User: The target is the PTS system fructose IIA component from Atopobiaceae.

Target sequence: MVGCIITGHGDFAQGLMSALEMIAGPQNATQAVIFHEDEAATFGVRLTHAIDEAIEQFGSVLVCCDLMGGTPFNQAMLAAADKPVEIVTGCNLGMLLELTSSQSSASSAQELAQIAQDAGKESVAHISPSQISAHTDNQDTLDISDEGDGI

Starting minibinder: GDEEKELIKEFFKRSAEQGAKELEKGKKQIEDGDEEGKEKLEKVKEEYIDDLEKLYERFKEKYPDFAEELKEVLEQAKEKLEKALEN

The two are predicted to dock like this:
Amino acid sequence: MVGCIITGHGDFAQGLMSALEMIAGPQNATQAVIFHEDEAATFGVRLTHAIDEAIEQFGSVLVCCDLMGGTPFNQAMLAAADKPVEIVTGCNLGMLLELTSSQSSASSAQELAQIAQDAGKESVAHISPSQISAHTDNQDTLDISDEGDGI
Amino acid sequence: GDEEKELIKEFFKRSAEQGAKELEKGKKQIEDGDEEGKEKLEKVKEEYIDDLEKLYERFKEKYPDFAEELKEVLEQAKEKLEKALEN
């Protein structure tokens, strides 16, 4: 089991945790560490504490950040020094759904981070409704298999 | 490897860009005579710079041959953050 921490600006972590729990139910190995301006003075200590406790409980942890280079990311990098911690950025709901389904079977935070990164990238797509609507002409024009039989 | 070093440089640049945007937005929201607001923005700037300086020292220890190159990126990042509160 690899621990997971969601963090980011404002209500980012809270909102993603809420959506994750709505779809996947309660999460025992995933928590949110919130960065609001009015709590900024305690954020670094709260994040470090959450990371250290997750390591103690699970052996390793994956930190999922909103953005590379923002304060949540910078503090996660500092808190992770010489610890079994991996960090992914660009956290989205697709990333979280996949990593939570893999959390107990992953052999390391590094493996879970790779799973999360791949899932996060795959969950982002540009969909053109006009492209979809123009779709099925290739299927309708062929009763027989495509000539890709080659030779 | 080289891919990690390039990612580290990108991180410093993105952190300076993010910090500068936050400082510029905050500066536009501060009224004349709001000394508490001005002090808060100076503290945010200082925290960005302090974080980047700490990360620089860690990366210098891990990649000693990269330290001079990363120091130039750090100084550019600090300059961008300082300029965000100037005017």

All structures and changes in binding discussed here are computed predictions, with no measurement to confirm them.

What happens when the binder has alanine in place of Arg14 and asparagine in place of Glu47?

Model: The modelled interface improves, and this design becomes the baseline. Ala14, on the binder's first helix, rests against target Met68 as arginine did, and a small nonpolar group may suit that methionine better than a long charged one. On the second helix, Asn47 grazes target Ala40, whereas glutamate had no steady contact. Either substitution could be responsible.

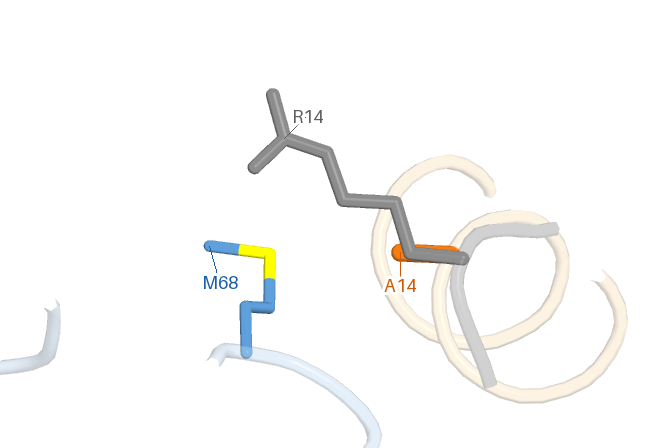
Alanine in place of Arg14 beside target Met68, with the old side chain gray, the new one orange and target residues blue. These views use one predicted model apiece and draw its polar contacts as dashes; the text follows the consensus of the predictions, so the two can differ.

User: What about leucine in place of both Ser15 and Lys40?

Model: That design is far less likely to bind, by the model, and has no reliable placement on the target. Ser15, on the first helix, sits against target Gly69 and hydrogen bonds to its backbone and to target Asn74. Leucine's side chain cannot form those bonds and may not fit. Lys40 only brushes target Glu37, making position 15 the likelier cause.

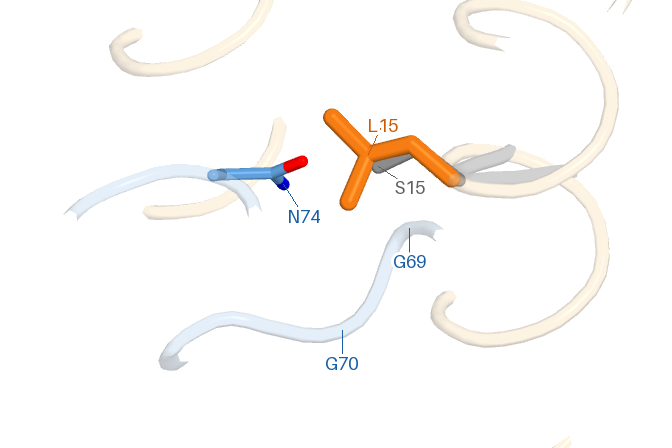
Leucine in place of Ser15, overlaid on the baseline pose near target Gly69, Gly70 and Asn74.

User: And aspartate in place of Glu22, with isoleucine in place of Asp51?

Model: It comes out far behind in the prediction, with no dependable bound arrangement. In the baseline, Glu22 on the first helix hydrogen bonds to target His9, while Asp51 on the second bonds to target Gln75 and lies against Asn74 and Leu78. Aspartate may be too short to reach the histidine, and isoleucine offers the glutamine no polar partner.

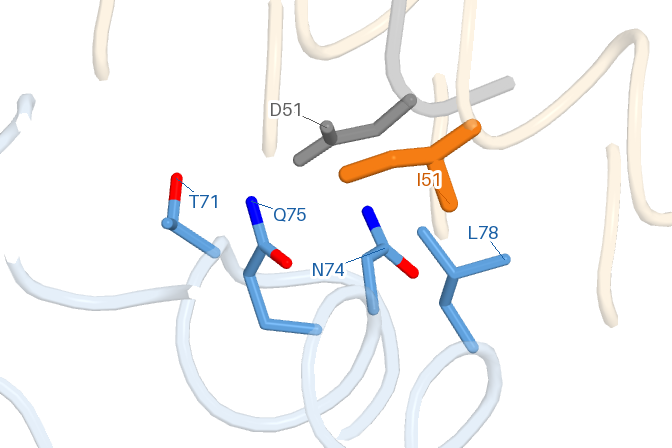
Isoleucine in place of Asp51, with target Thr71, Asn74, Gln75 and Leu78.

User: How does the binder fare with threonine in place of Ser15 and methionine in place of Phe59?

Model: The modelled interface deteriorates sharply, leaving the binder's position uncertain. Threonine keeps a hydroxyl, but its extra methyl group may crowd the target loop at Gly69. Phe59, on the second helix, has only a glancing contact with target Met77, though its replacement could also matter.

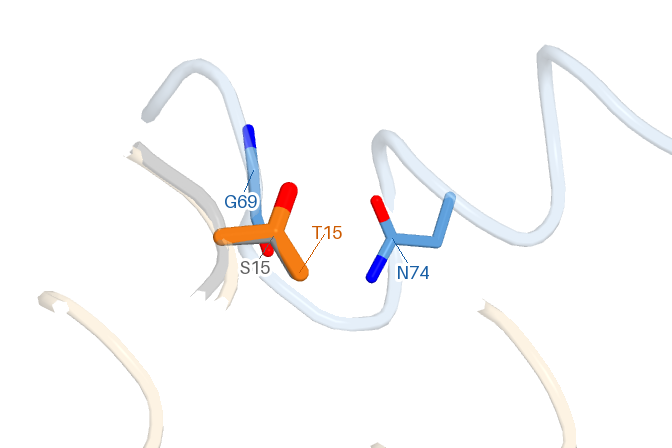
Threonine in place of Ser15, superimposed on the baseline pose beside target Gly69 and Asn74.

User: What follows from histidine in place of Ala14 and glutamine in place of Ser15?

Model: Binding becomes much less likely, by the model, and no convincing complex emerges. Both substitutions enlarge small side chains facing target Met68 and Gly69. Glutamine can hydrogen bond, but is probably too long to reproduce serine's close geometry.

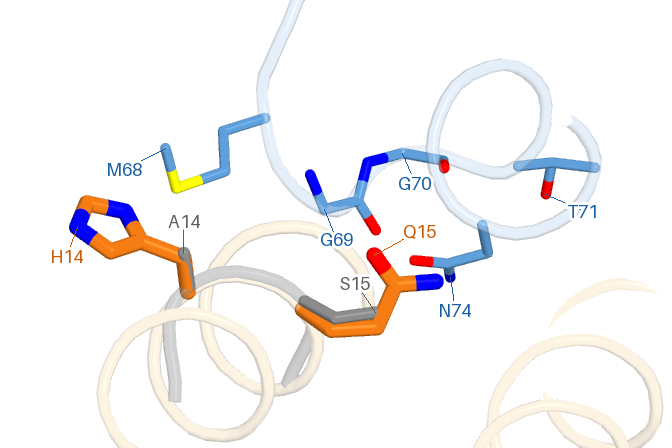
Glutamine in place of Ser15 and histidine in place of Ala14, overlaid on the baseline pose near target Met68, Gly69 and Asn74.

User: What about lysine in place of Glu10 and isoleucine in place of Phe11?

Model: This design comes out ahead in the prediction, and both first-helix substitutions carry forward. Lys10 lies against target Met68, plausibly through its long hydrocarbon stem, where glutamate had no lasting contact. Ile11 touches only target Phe73, whereas phenylalanine also reached Met68 and Met77. The lysine may compensate for that narrower coverage, but their contributions cannot be separated.

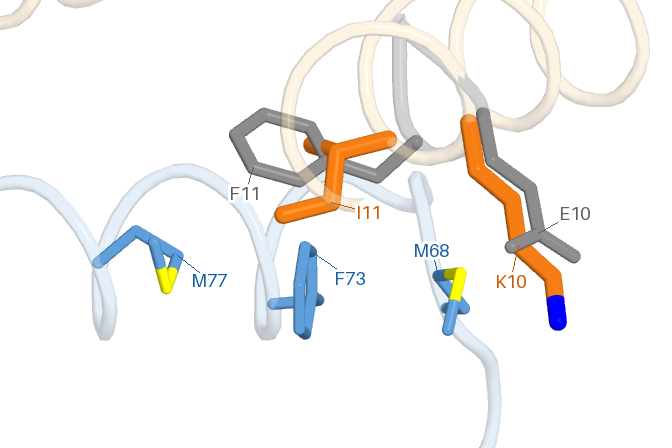
Isoleucine in place of Phe11 and lysine in place of Glu10, with target Met68, Phe73 and Met77.

User: And arginine in place of Tyr48, with glutamate in place of Arg58?

Model: The pair is predicted to be severely damaging. On the second helix, Tyr48 rested on target Gly70, while Arg48 hydrogen bonds to target Thr71 and the Gly69 backbone. Binder Ser15 loses its own bond to that backbone, suggesting competition, and Asp51 loses contact with target Asn74.

Arg58 lay against target Leu78 and Ala81 and bonded to the Leu78 backbone. Glu58 instead puts a negative charge near target Asp82, probably repelling it. New contacts from binder Gln18 to target Gly69 and binder Phe59 to target Met77 do not make up the difference.

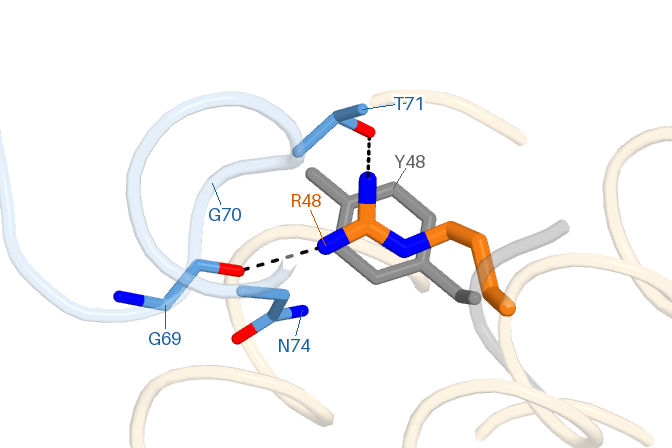
Arginine in place of Tyr48, with target Gly69, Gly70, Thr71 and Asn74.

User: What happens with phenylalanine in place of Lys10 and asparagine in place of Ser15?

Model: The design falls far behind in the prediction and cannot be placed with confidence. Phenylalanine could in principle suit target Met68, the lysine's partner, so suspicion falls more on Asn15. Its amide may not fit where serine's hydroxyl links target Gly69 and Asn74.

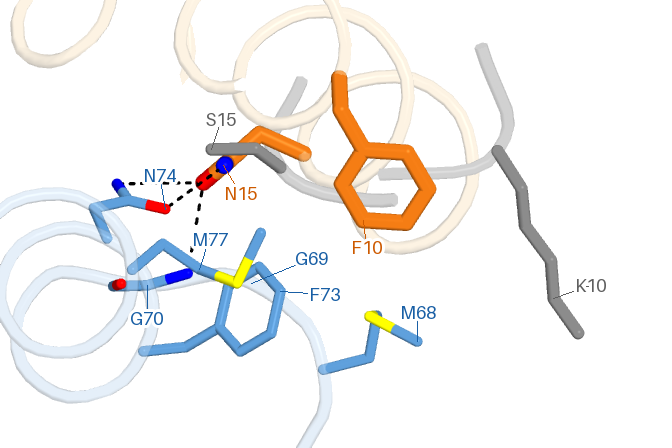
Asparagine in place of Ser15 and phenylalanine in place of Lys10, near target Met68, Gly69, Phe73 and Asn74.

User: Suppose aspartate in place of Glu22 comes with serine in place of Asp51?

Model: That binder is less likely to bind, by the model. Asp22 loses the bond to target His9, consistent with its shorter reach. Ser51 still bonds to target Gln75 but gives up the contacts with Asn74 and Leu78. The setback is smaller than when Asp22 accompanies Ile51, hinting that polarity helps at position 51, although the baselines differ.

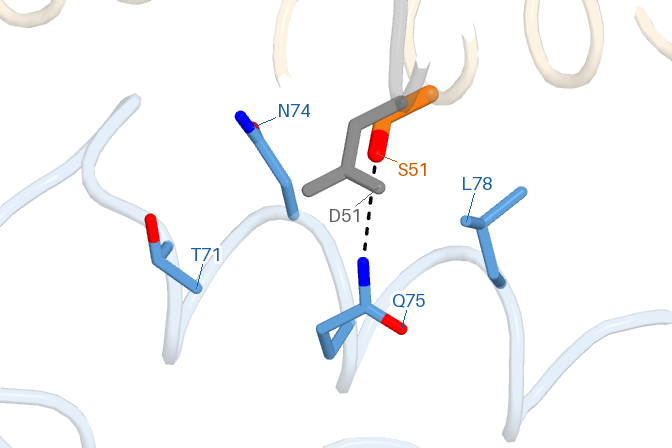
Serine in place of Asp51, with target Thr71, Asn74, Gln75 and Leu78.

User: How about alanine in place of Asp51 and valine in place of Leu55?

Model: The modelled interface deteriorates greatly, and no trustworthy pose remains. Alanine cannot keep aspartate's hydrogen bond to target Gln75. Leu55, a turn further along the second helix, covers target Met77 and Leu78, which the shorter valine may struggle to reach.

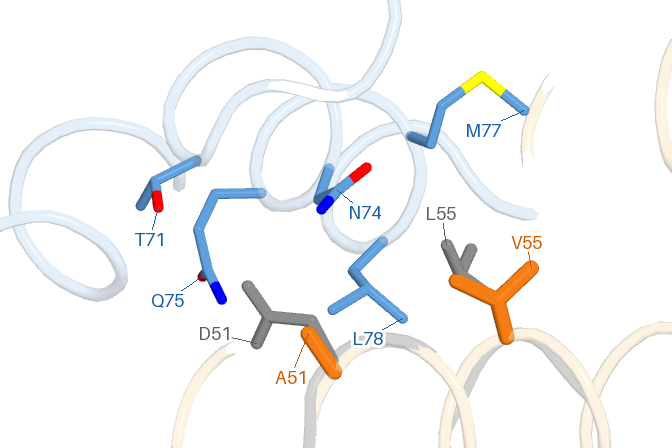
Alanine in place of Asp51 and valine in place of Leu55, set on the baseline pose near target Asn74, Gln75, Met77 and Leu78.

User: And phenylalanine in place of Leu7, with histidine in place of Ala14?

Model: Together they are predicted to be damaging. Phe7, early in the first helix, gains a contact with target Met68 that leucine lacked, and His14 touches that methionine as alanine did. These contacts do not explain the decline.

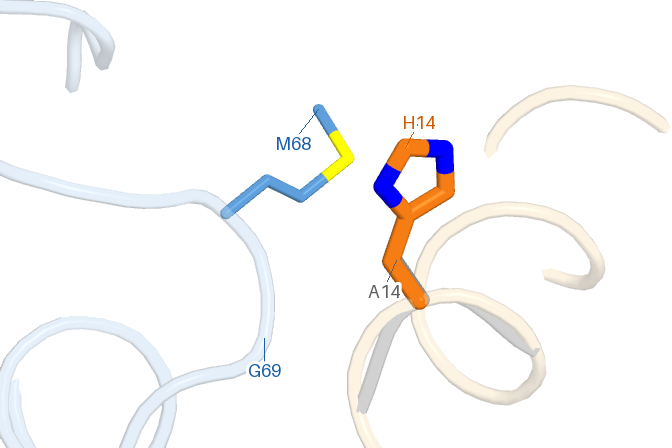
Histidine in place of Ala14, beside target Met68 and Gly69.

User: What comes of tyrosine in place of Glu22 and glutamate in place of Asp50?

Model: The prediction puts this design behind the baseline. Tyr22 leans on target Glu37 and hydrogen bonds to it, replacing glutamate's bond to target His9. Position 50 has no stable contact either way. Binder Leu7 and Gln18 gain contacts around target Leu67 and Met68, but Ala14 loses target Met68 and Asp51 loses target Leu78. The bulky ring may shift how the binder sits.

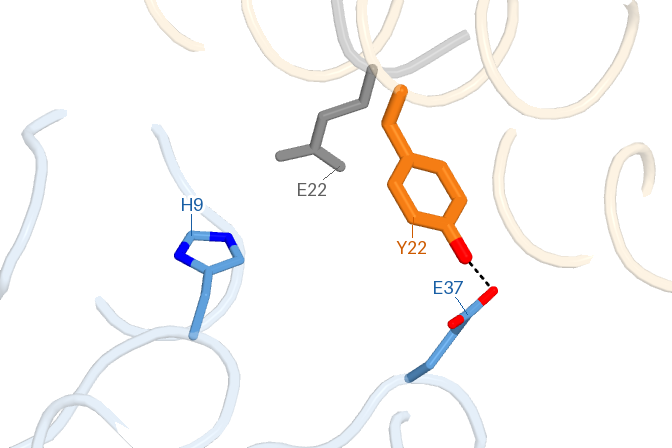
Tyrosine in place of Glu22, with target His9 and Glu37.

User: What about asparagine in place of Gln18 and aspartate in place of Glu46?

Model: Binding is less likely, by the model. Gln18, on the first helix, skims target Leu67, Gly69 and Gly70, while Asn18 settles against Leu67 and bonds to the target's Met68 backbone. Binder Glu22, however, loses its bond to target His9, which may outweigh that gain. Neither residue at position 46 consistently meets the target.

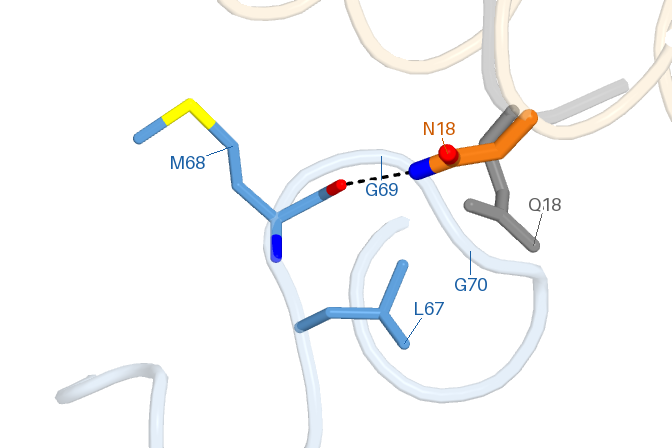
Asparagine in place of Gln18, beside target Leu67, Met68, Gly69 and Gly70.

User: And glutamate in place of Leu7, with arginine in place of Ser15?

Model: This combination is predicted to be highly damaging, with no credible docked position. Leu7 has no steady target contact to lose. Arginine at position 15 is the likelier problem, being probably much too large for serine's spot by target Gly69 and Asn74.

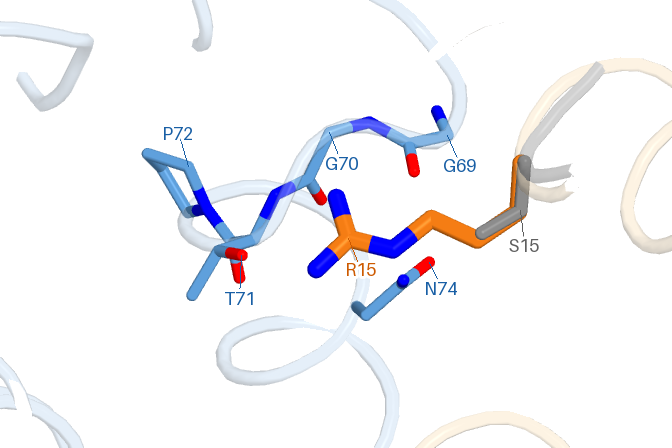
Arginine in place of Ser15, overlaid on the baseline pose near target Gly69, Gly70, Thr71, Pro72 and Asn74.

User: How does methionine in place of Ile11 fare with isoleucine in place of Arg58?

Model: The design is more likely to bind, by the model, and becomes the baseline. Met11 reaches target Met68, Phe73 and Met77, where isoleucine met only Phe73, so a flexible nonpolar chain seems to suit this patch. Ile58 loses arginine's bond to the target's Leu78 backbone and only grazes Leu78 and Ala81. The contacts point toward Met11, but no design isolates it.

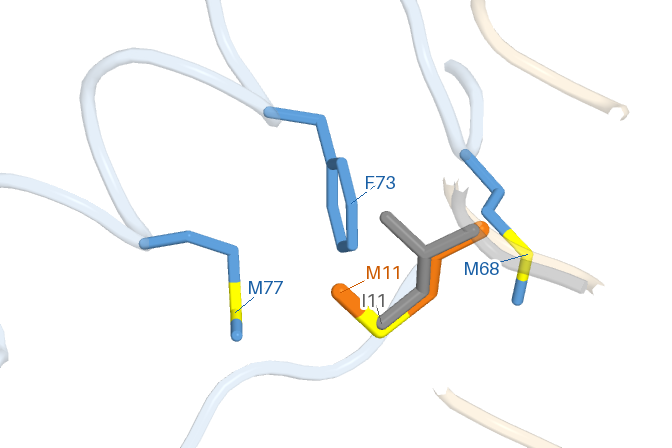
Methionine in place of Ile11, with target Met68, Phe73 and Met77.

User: What happens with threonine in place of Ser15 and isoleucine in place of Leu55?

Model: The modelled interface deteriorates. Thr15 keeps the bond to target Asn74 but loses its hold on Gly69. Ile55 retains target Asn74 and Leu78 but misses Met77. Both side chains branch close to the backbone, which may hamper their fit. Binder Asp51 also loses target Leu78, although Gln18 picks up target Gly69 and Phe59 picks up target Met77.

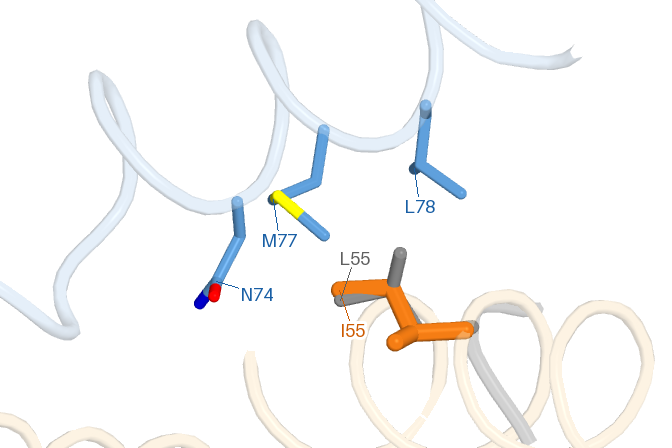
Isoleucine in place of Leu55, with target Asn74, Met77 and Leu78.

User: And tryptophan in place of Leu55, with tyrosine in place of Ile58?

Model: It comes out behind in the prediction. Trp55 keeps leucine's partners, adds target Phe73 and bonds to the target's Asn74 backbone. Tyr58 lies against target Ala81 and Asp82 and hydrogen bonds to the latter, which also forms a salt bridge with binder Lys62. Yet Met11 loses target Met68, and Ser15 loses both its bond and its contact with target Gly69. Extra bulk on the second helix may lever the first away from the target loop.

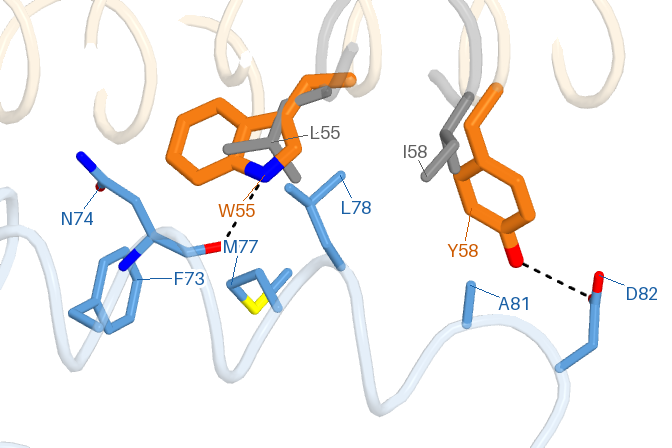
Tryptophan in place of Leu55 and tyrosine in place of Ile58, with target Phe73, Asn74, Met77, Leu78, Ala81 and Asp82.

User: Which design is best overall, and what does this target want from a binder?

Model: The best carries Lys10, Met11, Ala14, Asn47 and Ile58. It comes out far ahead of the starting design in the prediction, with a confidently modelled interface.

Final sequence: GDEEKELIKKMFKASAEQGAKELEKGKKQIEDGDEEGKEKLEKVKENYIDDLEKLYEIFKEKYPDFAEELKEVLEQAKEKLEKALEN

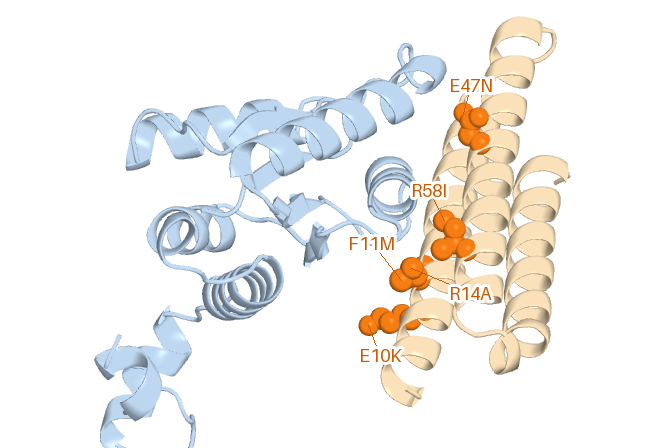
The final complex, with the target pale blue, the binder pale orange and side chains that differ from the start as orange spheres.

Because the substitutions come in pairs, preferences at single positions are inferences. On the first helix, the predictions favor serine at 15, bonding to target Gly69 and Asn74, and glutamate at 22, long enough to reach target His9. They also favor flexible, nonpolar Met11 across target Met68, Phe73 and Met77, with binder Lys10 and a small Ala14 alongside. On the second helix, they favor aspartate at 51 for target Gln75 and leucine at 55 for target Met77 and Leu78, with the unvaried Lys54 also resting on that target leucine.

The predictions argue against enlarging Ser15, shortening Glu22, making position 51 nonpolar or placing a negative charge near target Asp82. They also disfavor added contacts that come at the cost of the hydrogen bonds from binder Ser15 and Glu22.